A binder for this site on a DUF4180 domain-containing protein from Massilia faced a mixed chemical problem. The target's helices presented hydrophobic side chains right beside acidic ones, while its loops added positively charged arginines. One antibody surface had to accommodate all three.

The target sequence: MTTPADNILQLHGQNVLHCTADGPVISRPGDLNDLMGHAFGHKVCWLVLDKARLSPDFFVLRTRFAGEAIQKLITHGLKLAIVGDLSAELDASEALRDFIRESNRGSSVWFLADLPAVEVRLQHLN

The starting antibody Fv: VH: EVQLVQSGAEVKKPGESLKISCKGSGYRFTYFFIGWVRQMPGKGLEWMGDIEPADSDTYYSEKFKVQVTISADKSISTAYLQWSSLKASDTAMYYCARDLGYYNLVLAYWGQGTLVTVSS VL: DIVMTQTPLSLSVTPGQPASISCRSSQSSLDEDDDPPVHWYLQKPGQSPQLLIYETSERFEGVPDRFSGSGSGTDFTLKISRVEAEDVGVYYCMQLGPYSDTFGQGTKVEIK

Computed backbone of the complex, before any changes:
Amino acid sequence: MTTPADNILQLHGQNVLHCTADGPVISRPGDLNDLMGHAFGHKVCWLVLDKARLSPDFFVLRTRFAGEAIQKLITHGLKLAIVGDLSAELDASEALRDFIRESNRGSSVWFLADLPAVEVRLQHLN
Amino acid sequence: EVQLVQSGAEVKKPGESLKISCKGSGYRFTYFFIGWVRQMPGKGLEWMGDIEPADSDTYYSEKFKVQVTISADKSISTAYLQWSSLKASDTAMYYCARDLGYYNLVLAYWGQGTLVTVSS
Amino acid sequence: DIVMTQTPLSLSVTPGQPASISCRSSQSSLDEDDDPPVHWYLQKPGQSPQLLIYETSERFEGVPDRFSGSGSGTDFTLKISRVEAEDVGVYYCMQLGPYSDTFGQGTKVEIK
Repeated sequence: MTTPADNILQLHGQNVLHCTADGPVISRPGDLNDLMGHAFGHKVCWLVLDKARLSPDFFVLRTRFAGEAIQKLITHGLKLAIVGDLSAELDASEALRDFIRESNRGSSVWFLADLPAVEVRLQHLN
Repeated sequence: EVQLVQSGAEVKKPGESLKISCKGSGYRFTYFFIGWVRQMPGKGLEWMGDIEPADSDTYYSEKFKVQVTISADKSISTAYLQWSSLKASDTAMYYCARDLGYYNLVLAYWGQGTLVTVSS
Repeated sequence: DIVMTQTPLSLSVTPGQPASISCRSSQSSLDEDDDPPVHWYLQKPGQSPQLLIYETSERFEGVPDRFSGSGSGTDFTLKISRVEAEDVGVYYCMQLGPYSDTFGQGTKVEIK
């Protein structure tokens, strides 16, 4: 049985586009364009991506993949949450640890364990 | 409030070593890339490379990767550009610049430049 | 390597008149979704470069709205709707590439 990978959810009064692990891998900022188009059509505020939907290069800051992708989303008024276990990535880079910590203190880009954690954070924004 | 202050002008002879500095203030130094840009007299801008200071992760333009060393000392919020053996063709203005944010390498804040003159 | 070609290389403008600077990348992605953005810098006489436009069309903080950027694919444009005396200097486009970051050769803007 196959579950659709990209689902519109409403969490605490906000429309969320949830992209599960089963969908295609996003390996460059341009691969976000179709998701952004769907988000605009449904008044989505948050894009929630399972880590498995991202090329490992996203978590290597040197590649600029994360930086360009995030700038693109924010420029278009879309916020981002990435869900999954980042233990290995955090162990490999002090810069990534700092970036994730600082991002999680804000209101636009989050790195969290899972969708329930995103839901809790959205509840606290109100 | 974000400031990049570079070391002073240098006059050197061919074959000498040199290390110039770029001190960042008014922000968290390890949260941003620092890029280096060369401008030869009367010429345009050339990107040389950059550093991520938290991990000292460097990347060089193919043109410059065997000619210079980029480094940083995060304990004093300072990035460096270094030559082991200067040539007359290294005469130029050298700028450091800080990333806009998110590690996207948009060079948003610039140092005042360091003029390096290499002559016999 | 990507080459960024600016035209014109020099521009003499009557104050209050518009100016337009073009920047062309030597290579683009075959996929329209992979069009890398272009950034624009101004270097005023005797000064360090300053960021004007990033992500092709976004004005940096403090940049007057007479500056605008546009483009896609390989062709990008910086426009100044009404040139003022403080706008003189050399304008550079820049593209961040997978293999290297490349400035254009510069466009000198003068008041005539």

Every structure and outcome here was computed, and none was measured. Binder residues carry H: or L: for the heavy or light chain, and unprefixed residues belong to the target. Numbering runs sequentially along each chain. Each trial made substitutions in the reference, meaning the best design so far, and was compared with it. Only improvements were carried forward.

## Trial 1: The two CDR1 loops

Put simply, H:F33→G + L:D33→N made predicted binding far weaker. In the starting design, the H:F33 ring lay against R62, while L:D33 touched G30 and hydrogen-bonded to N33. The variant could not be placed reliably on the target. Removing a whole ring was the more drastic change, but the pairing left the blame unassigned.

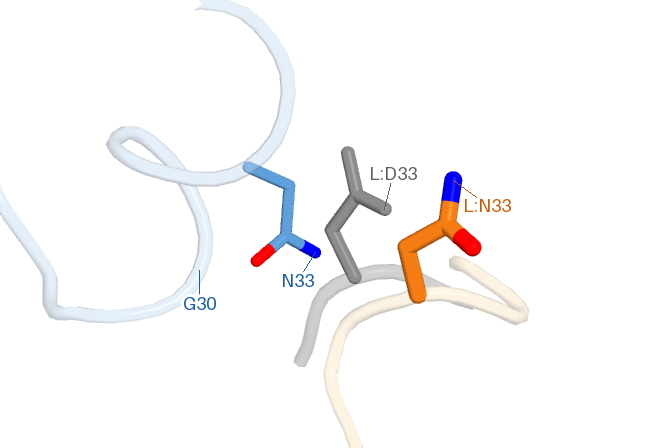
L:D33→N near G30 and N33, with the old side chain in gray, the new one in orange and target residues in blue. Throughout, dashed lines are the polar contacts of just the one model drawn; some don't hold up in repeat predictions, and the text doesn't count them.

## Trial 2: An isoleucine in CDR-H2

Under H:I51→Y, computed affinity fell sharply. H:I51 had no consistent contact with the target, and the variant had no dependable pose, so contacts did not explain the result. The larger ring may have distorted CDR-H2, which carried several interface residues.

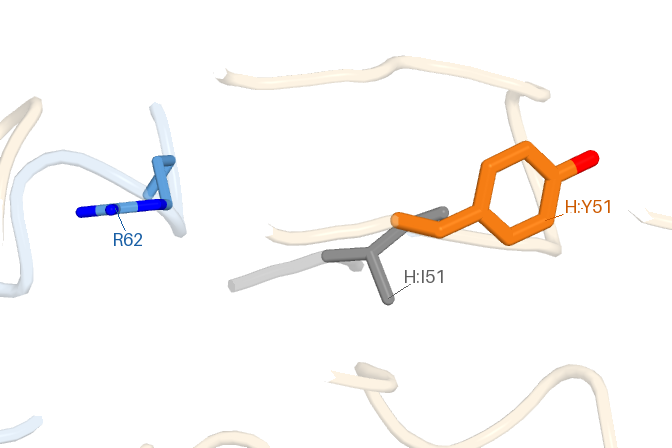
H:I51→Y, shown with the target's R62.

## Trial 3: Neighbours in CDR-H3

H:Y103→R + H:N104→Y seemed to hurt modelled binding. H:Y103 had rested on the hydrophobic L61 and F99, whereas arginine lay against G67 and I70. Next door, the new tyrosine exchanged contact with G67 for a hydrogen bond to Q71. L:E55 lost touch with Q71, and L:D34 gained a hydrogen bond to the G30 backbone. Perhaps the new bonds could not repay the lost aromatic packing.

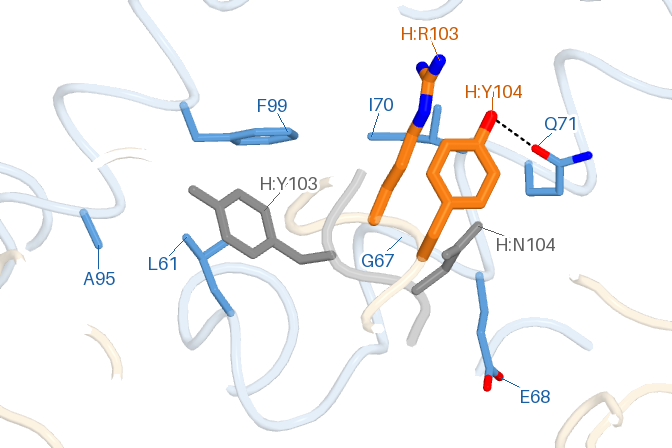
H:Y103→R + H:N104→Y among L61, G67, I70, Q71 and F99.

## Trial 4: Tyrosine to arginine

In short, H:Y59→R was predicted to make the binder stick less tightly. Tyrosine had packed against R62. Arginine gave up that contact and brought a positive charge close to R64, a likely source of repulsion. The hydrogen bond from L:D34 to the G30 backbone appeared here too.

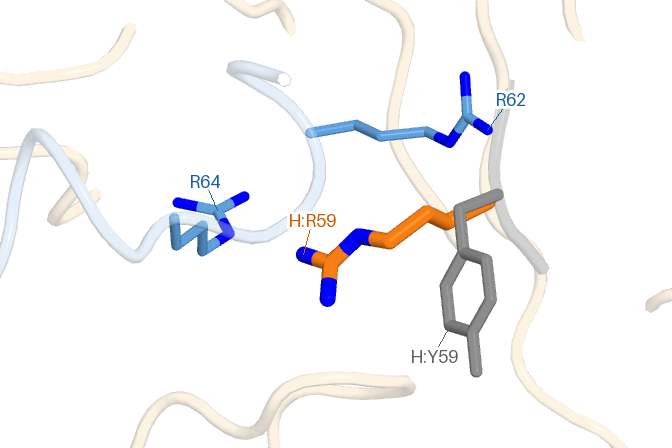
H:Y59→R beside R62 and R64.

## Trial 5: From ring to branched chain

With H:Y103→I, expected affinity went down. Isoleucine kept F99 and touched A66, G67 and I70, but no longer reached L61. L:D34 again bonded to the G30 backbone. Since both replacements for H:Y103 lost L61, a ring spanning L61 and F99 plausibly mattered more than hydrophobicity alone.

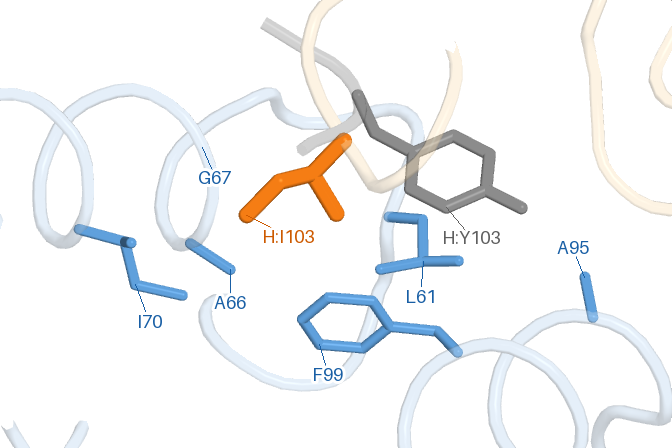
H:Y103→I with L61, A66, G67, I70 and F99.

## Trial 6: Two aspartates in CDR-H2

H:D50→E + H:D57→Y appeared to hurt predicted binding badly. Both aspartates had formed salt bridges with R62, and H:D57 added a backbone hydrogen bond to it. No reliable pose emerged for the variant. Lengthening one acid while removing the other probably upset their arrangement around the arginine.

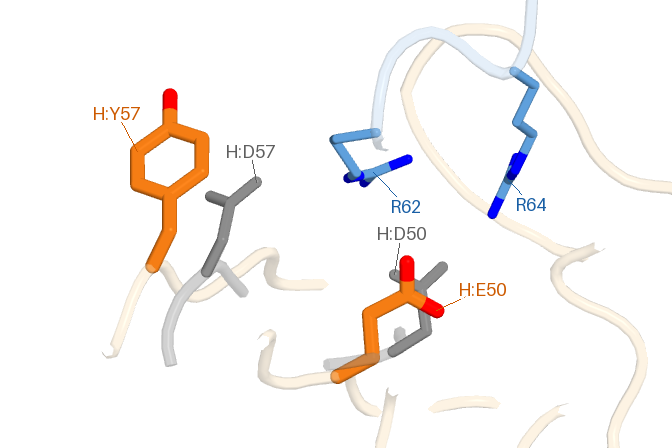
H:D50→E + H:D57→Y near R62 and R64.

## Trial 7: An aspartate on each chain

Put simply, H:D57→W + L:D101→E left the modelled binder holding on far less tightly. The original aspartates had paired with R62 and R64, respectively, and the variant's placement was uncertain. Tryptophan could not form a salt bridge, while glutamate kept the charge but extended its reach. Either substitution could have contributed.

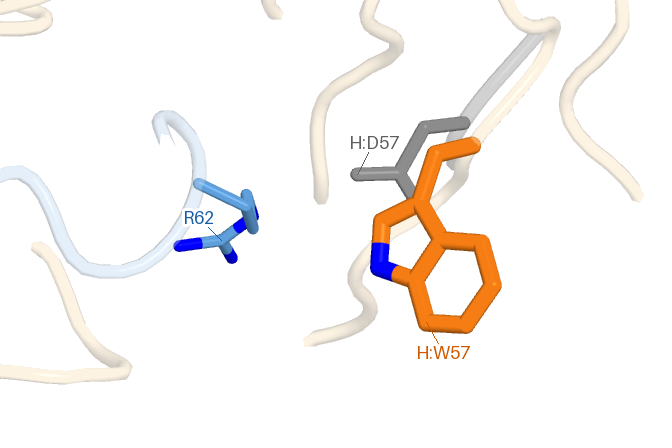
H:D57→W next to R62.

## Trial 8: From acid to amide

Under H:D55→Q, predicted affinity dropped steeply. Despite sitting near the negative E94, the aspartate had hydrogen-bonded to S93 and to the backbone of E94 and A95. That pattern resembled the capping of a helix's first turn, where exposed backbone NH groups welcome a carboxylate. The longer, neutral glutamine presumably fitted poorly, though there was no trustworthy pose to confirm it.

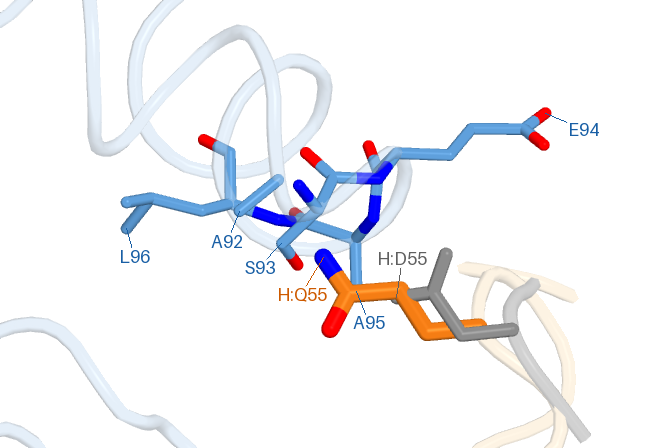
H:D55→Q overlaid on the reference pose, with target residues A92 through L96.

## Trial 9: CDR-H2 and CDR-L3

H:D55→H + L:G97→E looked very damaging to computed binding. Histidine replaced the same hydrogen-bonding aspartate, and glutamate replaced a glycine whose backbone had bonded to R64. The complex could not be modelled with confidence. Losing H:D55 might have been enough, but the glycine's share was not separated out.

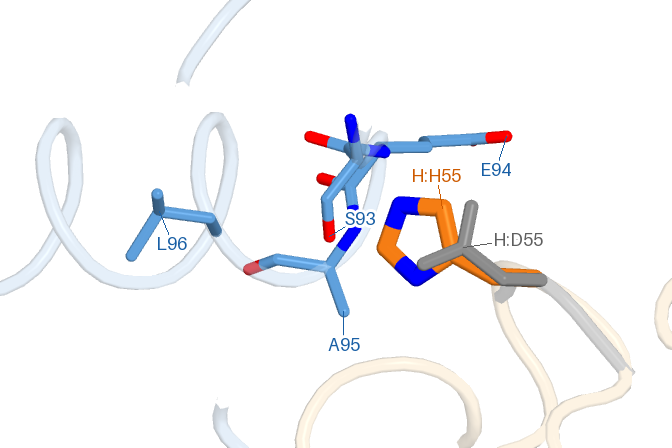
H:D55→H overlaid on the reference pose, with S93, E94, A95 and L96.

## Trial 10: A charge and a hydroxyl

In plain terms, H:D57→R + H:Y59→F loosened the predicted grip. Arginine abandoned the aspartate's bonds to R62 and hydrogen-bonded to the backbone of A92 instead. Phenylalanine still lay against R62, and H:F33 picked up L61. With the ring contact preserved, the charge reversal was the likelier cause.

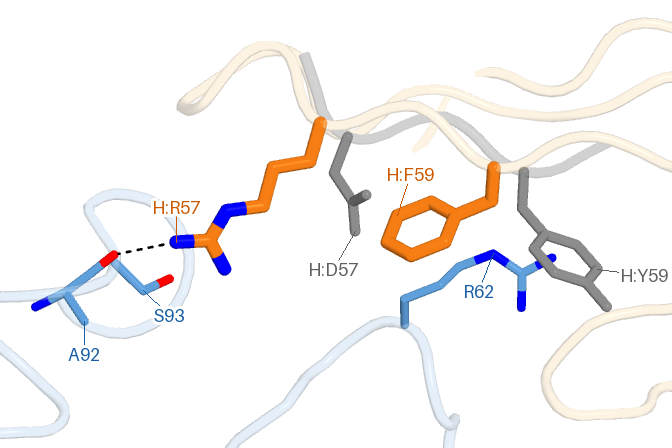
H:D57→R + H:Y59→F with R62, A92 and S93.

## Trial 11: One glycine in, one out

With H:F33→G + L:G97→Y, modelled affinity went down a long way. The pair removed a ring from beside R62 and added bulk where the glycine backbone had met R64. No convincing pose resulted. Both positions had been changed only in pairs, so their individual importance stayed unresolved.

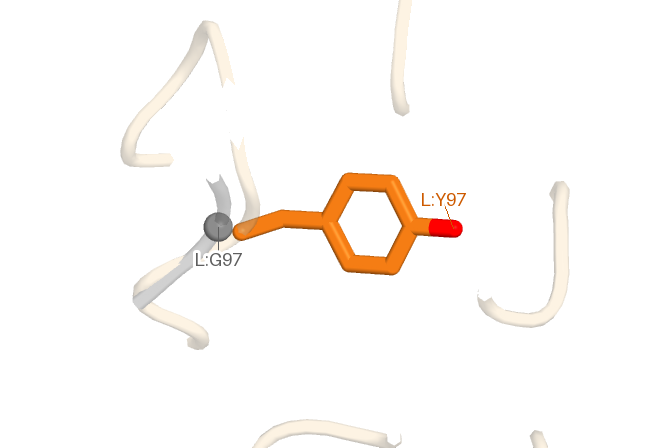
L:G97→Y overlaid on the reference pose, with no target residue near enough to draw.

## Trial 12: Alanine to isoleucine

H:A54→I seemed to do severe harm to predicted binding. Alanine's methyl group had sat against E94 and A95, immediately beside the H:D55 hydrogen bonds. Isoleucine branches close to the backbone and may have crowded this turn, although its own contacts could not be established.

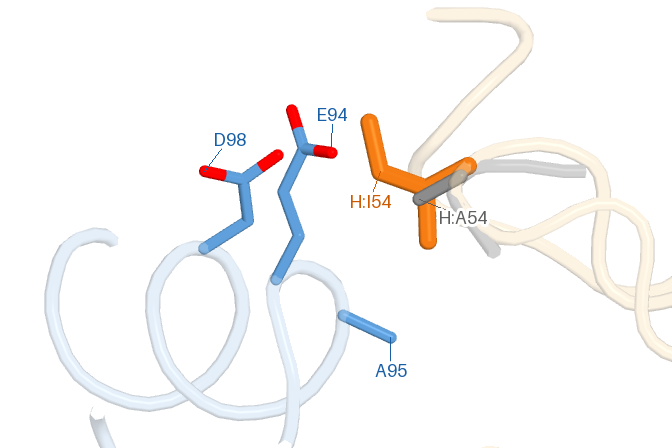
H:A54→I near E94, A95 and D98.

## Trial 13: Aspartate to lysine

Put simply, H:D50→K was expected to make the binder stick far less tightly. It replaced a salt-bridge partner of R62 with a positive charge, and the variant found no well-defined position. As a single substitution, it supported the inference that R62 needed an acid here.

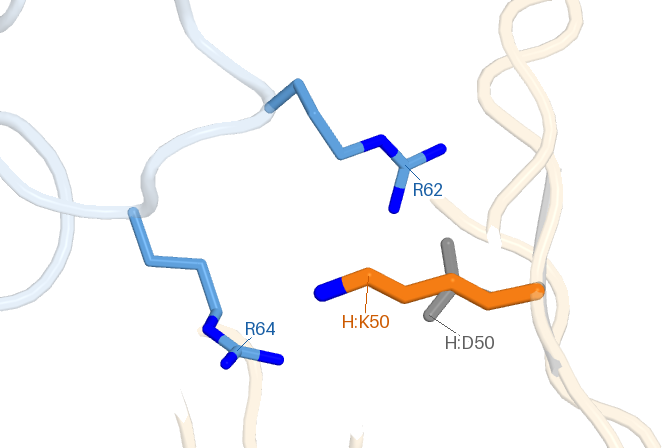
H:D50→K overlaid on the reference pose, with R62 and R64.

## Trial 14: Tyrosine to methionine

Under H:Y102→M, computed affinity held roughly steady. Tyrosine had covered I70, I74 and F99, while methionine touched only I70. A flexible hydrophobic chain apparently served about as well as a ring here. The starting design remained the reference.

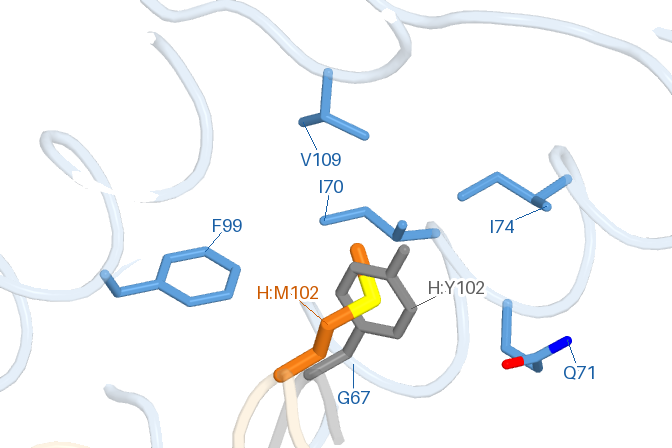
H:Y102→M among I70, Q71, I74 and F99.

## Trial 15: Asparagine to leucine

H:N104→L appeared to help predicted binding, and the variant became the reference. Asparagine had touched only G67, whereas leucine also lay against E68 and Q71. Glycine leaves a helix surface exposed, and glutamate and glutamine have nonpolar stems. Leucine probably covered that patch without the cost of stripping water from an amide.

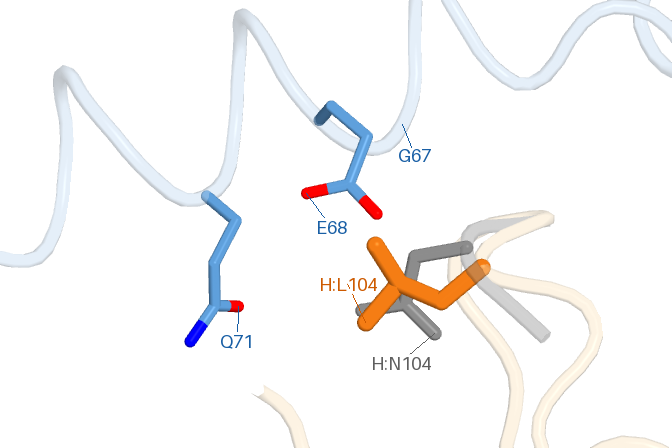
H:N104→L beside G67, E68 and Q71.

## Trial 16: A lysine and a serine

In short, H:A54→K + L:D33→S tightened modelled binding, and both substitutions entered the reference. Lysine kept the contacts with E94 and A95 and added a salt bridge to D98. Its accommodation suggested that isoleucine's problem had been shape more than size. Serine only grazed G30 and N33, giving up the hydrogen bond to N33.

Elsewhere, H:D50 packed against R62, while E94 lost both its salt bridge with H:K74 and its like-charge approach to H:D55. Neither substitution could be credited alone.

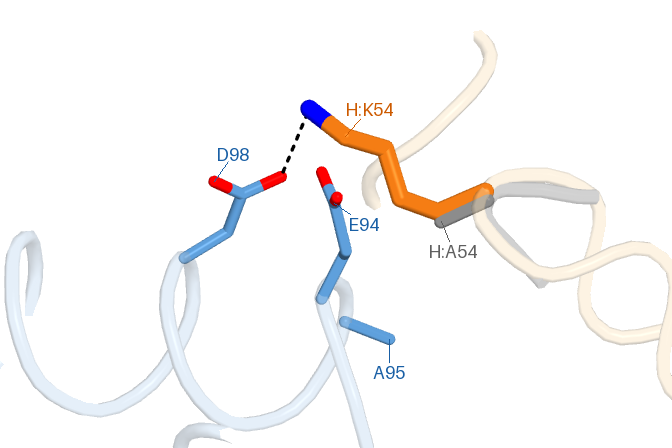
H:A54→K with E94, A95 and D98.

## Trial 17: Moving a lysine

Under H:K54→A + H:G101→K, predicted affinity went up, making this variant the reference. The restored alanine still touched E94 and A95, but the bridge to D98 was gone. H:K101 merely brushed Q71, where glycine had made no lasting contact.

H:D57 regained its salt bridge and backbone hydrogen bond to R62, which the previous reference lacked, while H:D50 stopped packing on R62 and H:D55 again approached E94. H:R28 lost both a salt bridge to E102 and a like-charge encounter with R105. These mixed changes did not clearly explain the gain, though replacing glycine may have steadied CDR-H3.

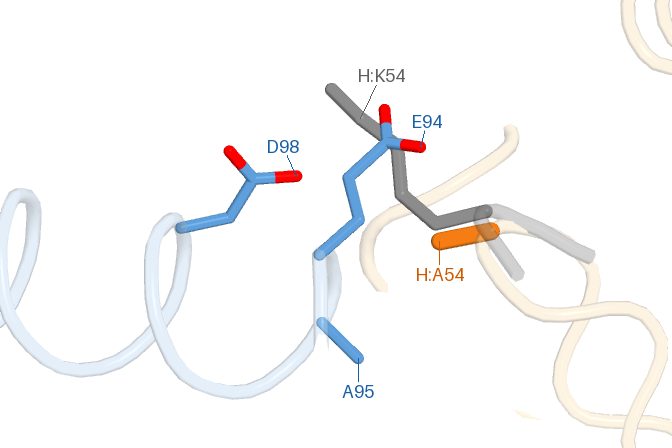
H:K54→A near E94, A95 and D98.

## What the predictions favored

The best design came from trial 17 and carried H:G101→K + H:N104→L + L:D33→S. Its predicted binding was far better than the start's, and its interface was modelled with confidence.

Its sequence: VH: EVQLVQSGAEVKKPGESLKISCKGSGYRFTYFFIGWVRQMPGKGLEWMGDIEPADSDTYYSEKFKVQVTISADKSISTAYLQWSSLKASDTAMYYCARDLKYYLLVLAYWGQGTLVTVSS VL: DIVMTQTPLSLSVTPGQPASISCRSSQSSLDESDDPPVHWYLQKPGQSPQLLIYETSERFEGVPDRFSGSGSGTDFTLKISRVEAEDVGVYYCMQLGPYSDTFGQGTKVEIK

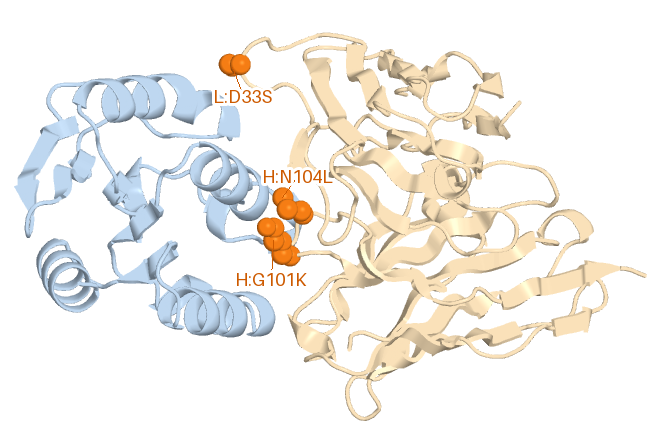
The final complex, with the target in pale blue, the binder in pale orange and side chains that differ from the start as orange spheres.

The predictions favored surrounding R62 with short acids at H:D50 and H:D57 and aromatic rings at H:F33 and H:Y59. They also favored an aspartate at H:D55 to hydrogen-bond with S93 and the backbone of E94 and A95. Beside it, H:54 accommodated alanine or a flexible lysine.

In CDR-H3, the preferred side chains were an aromatic H:Y103 across L61 and F99 and a nonpolar H:L104 over G67, E68 and Q71, while H:102 accepted tyrosine or methionine. H:K101 and L:S33 belonged to improving pairs but made little contact themselves.

The things to avoid were positive charges facing R62 or R64, loss of the H:D55 carboxylate or the H:Y103 ring, a bulky aromatic at H:51, and branching close to the backbone at H:54.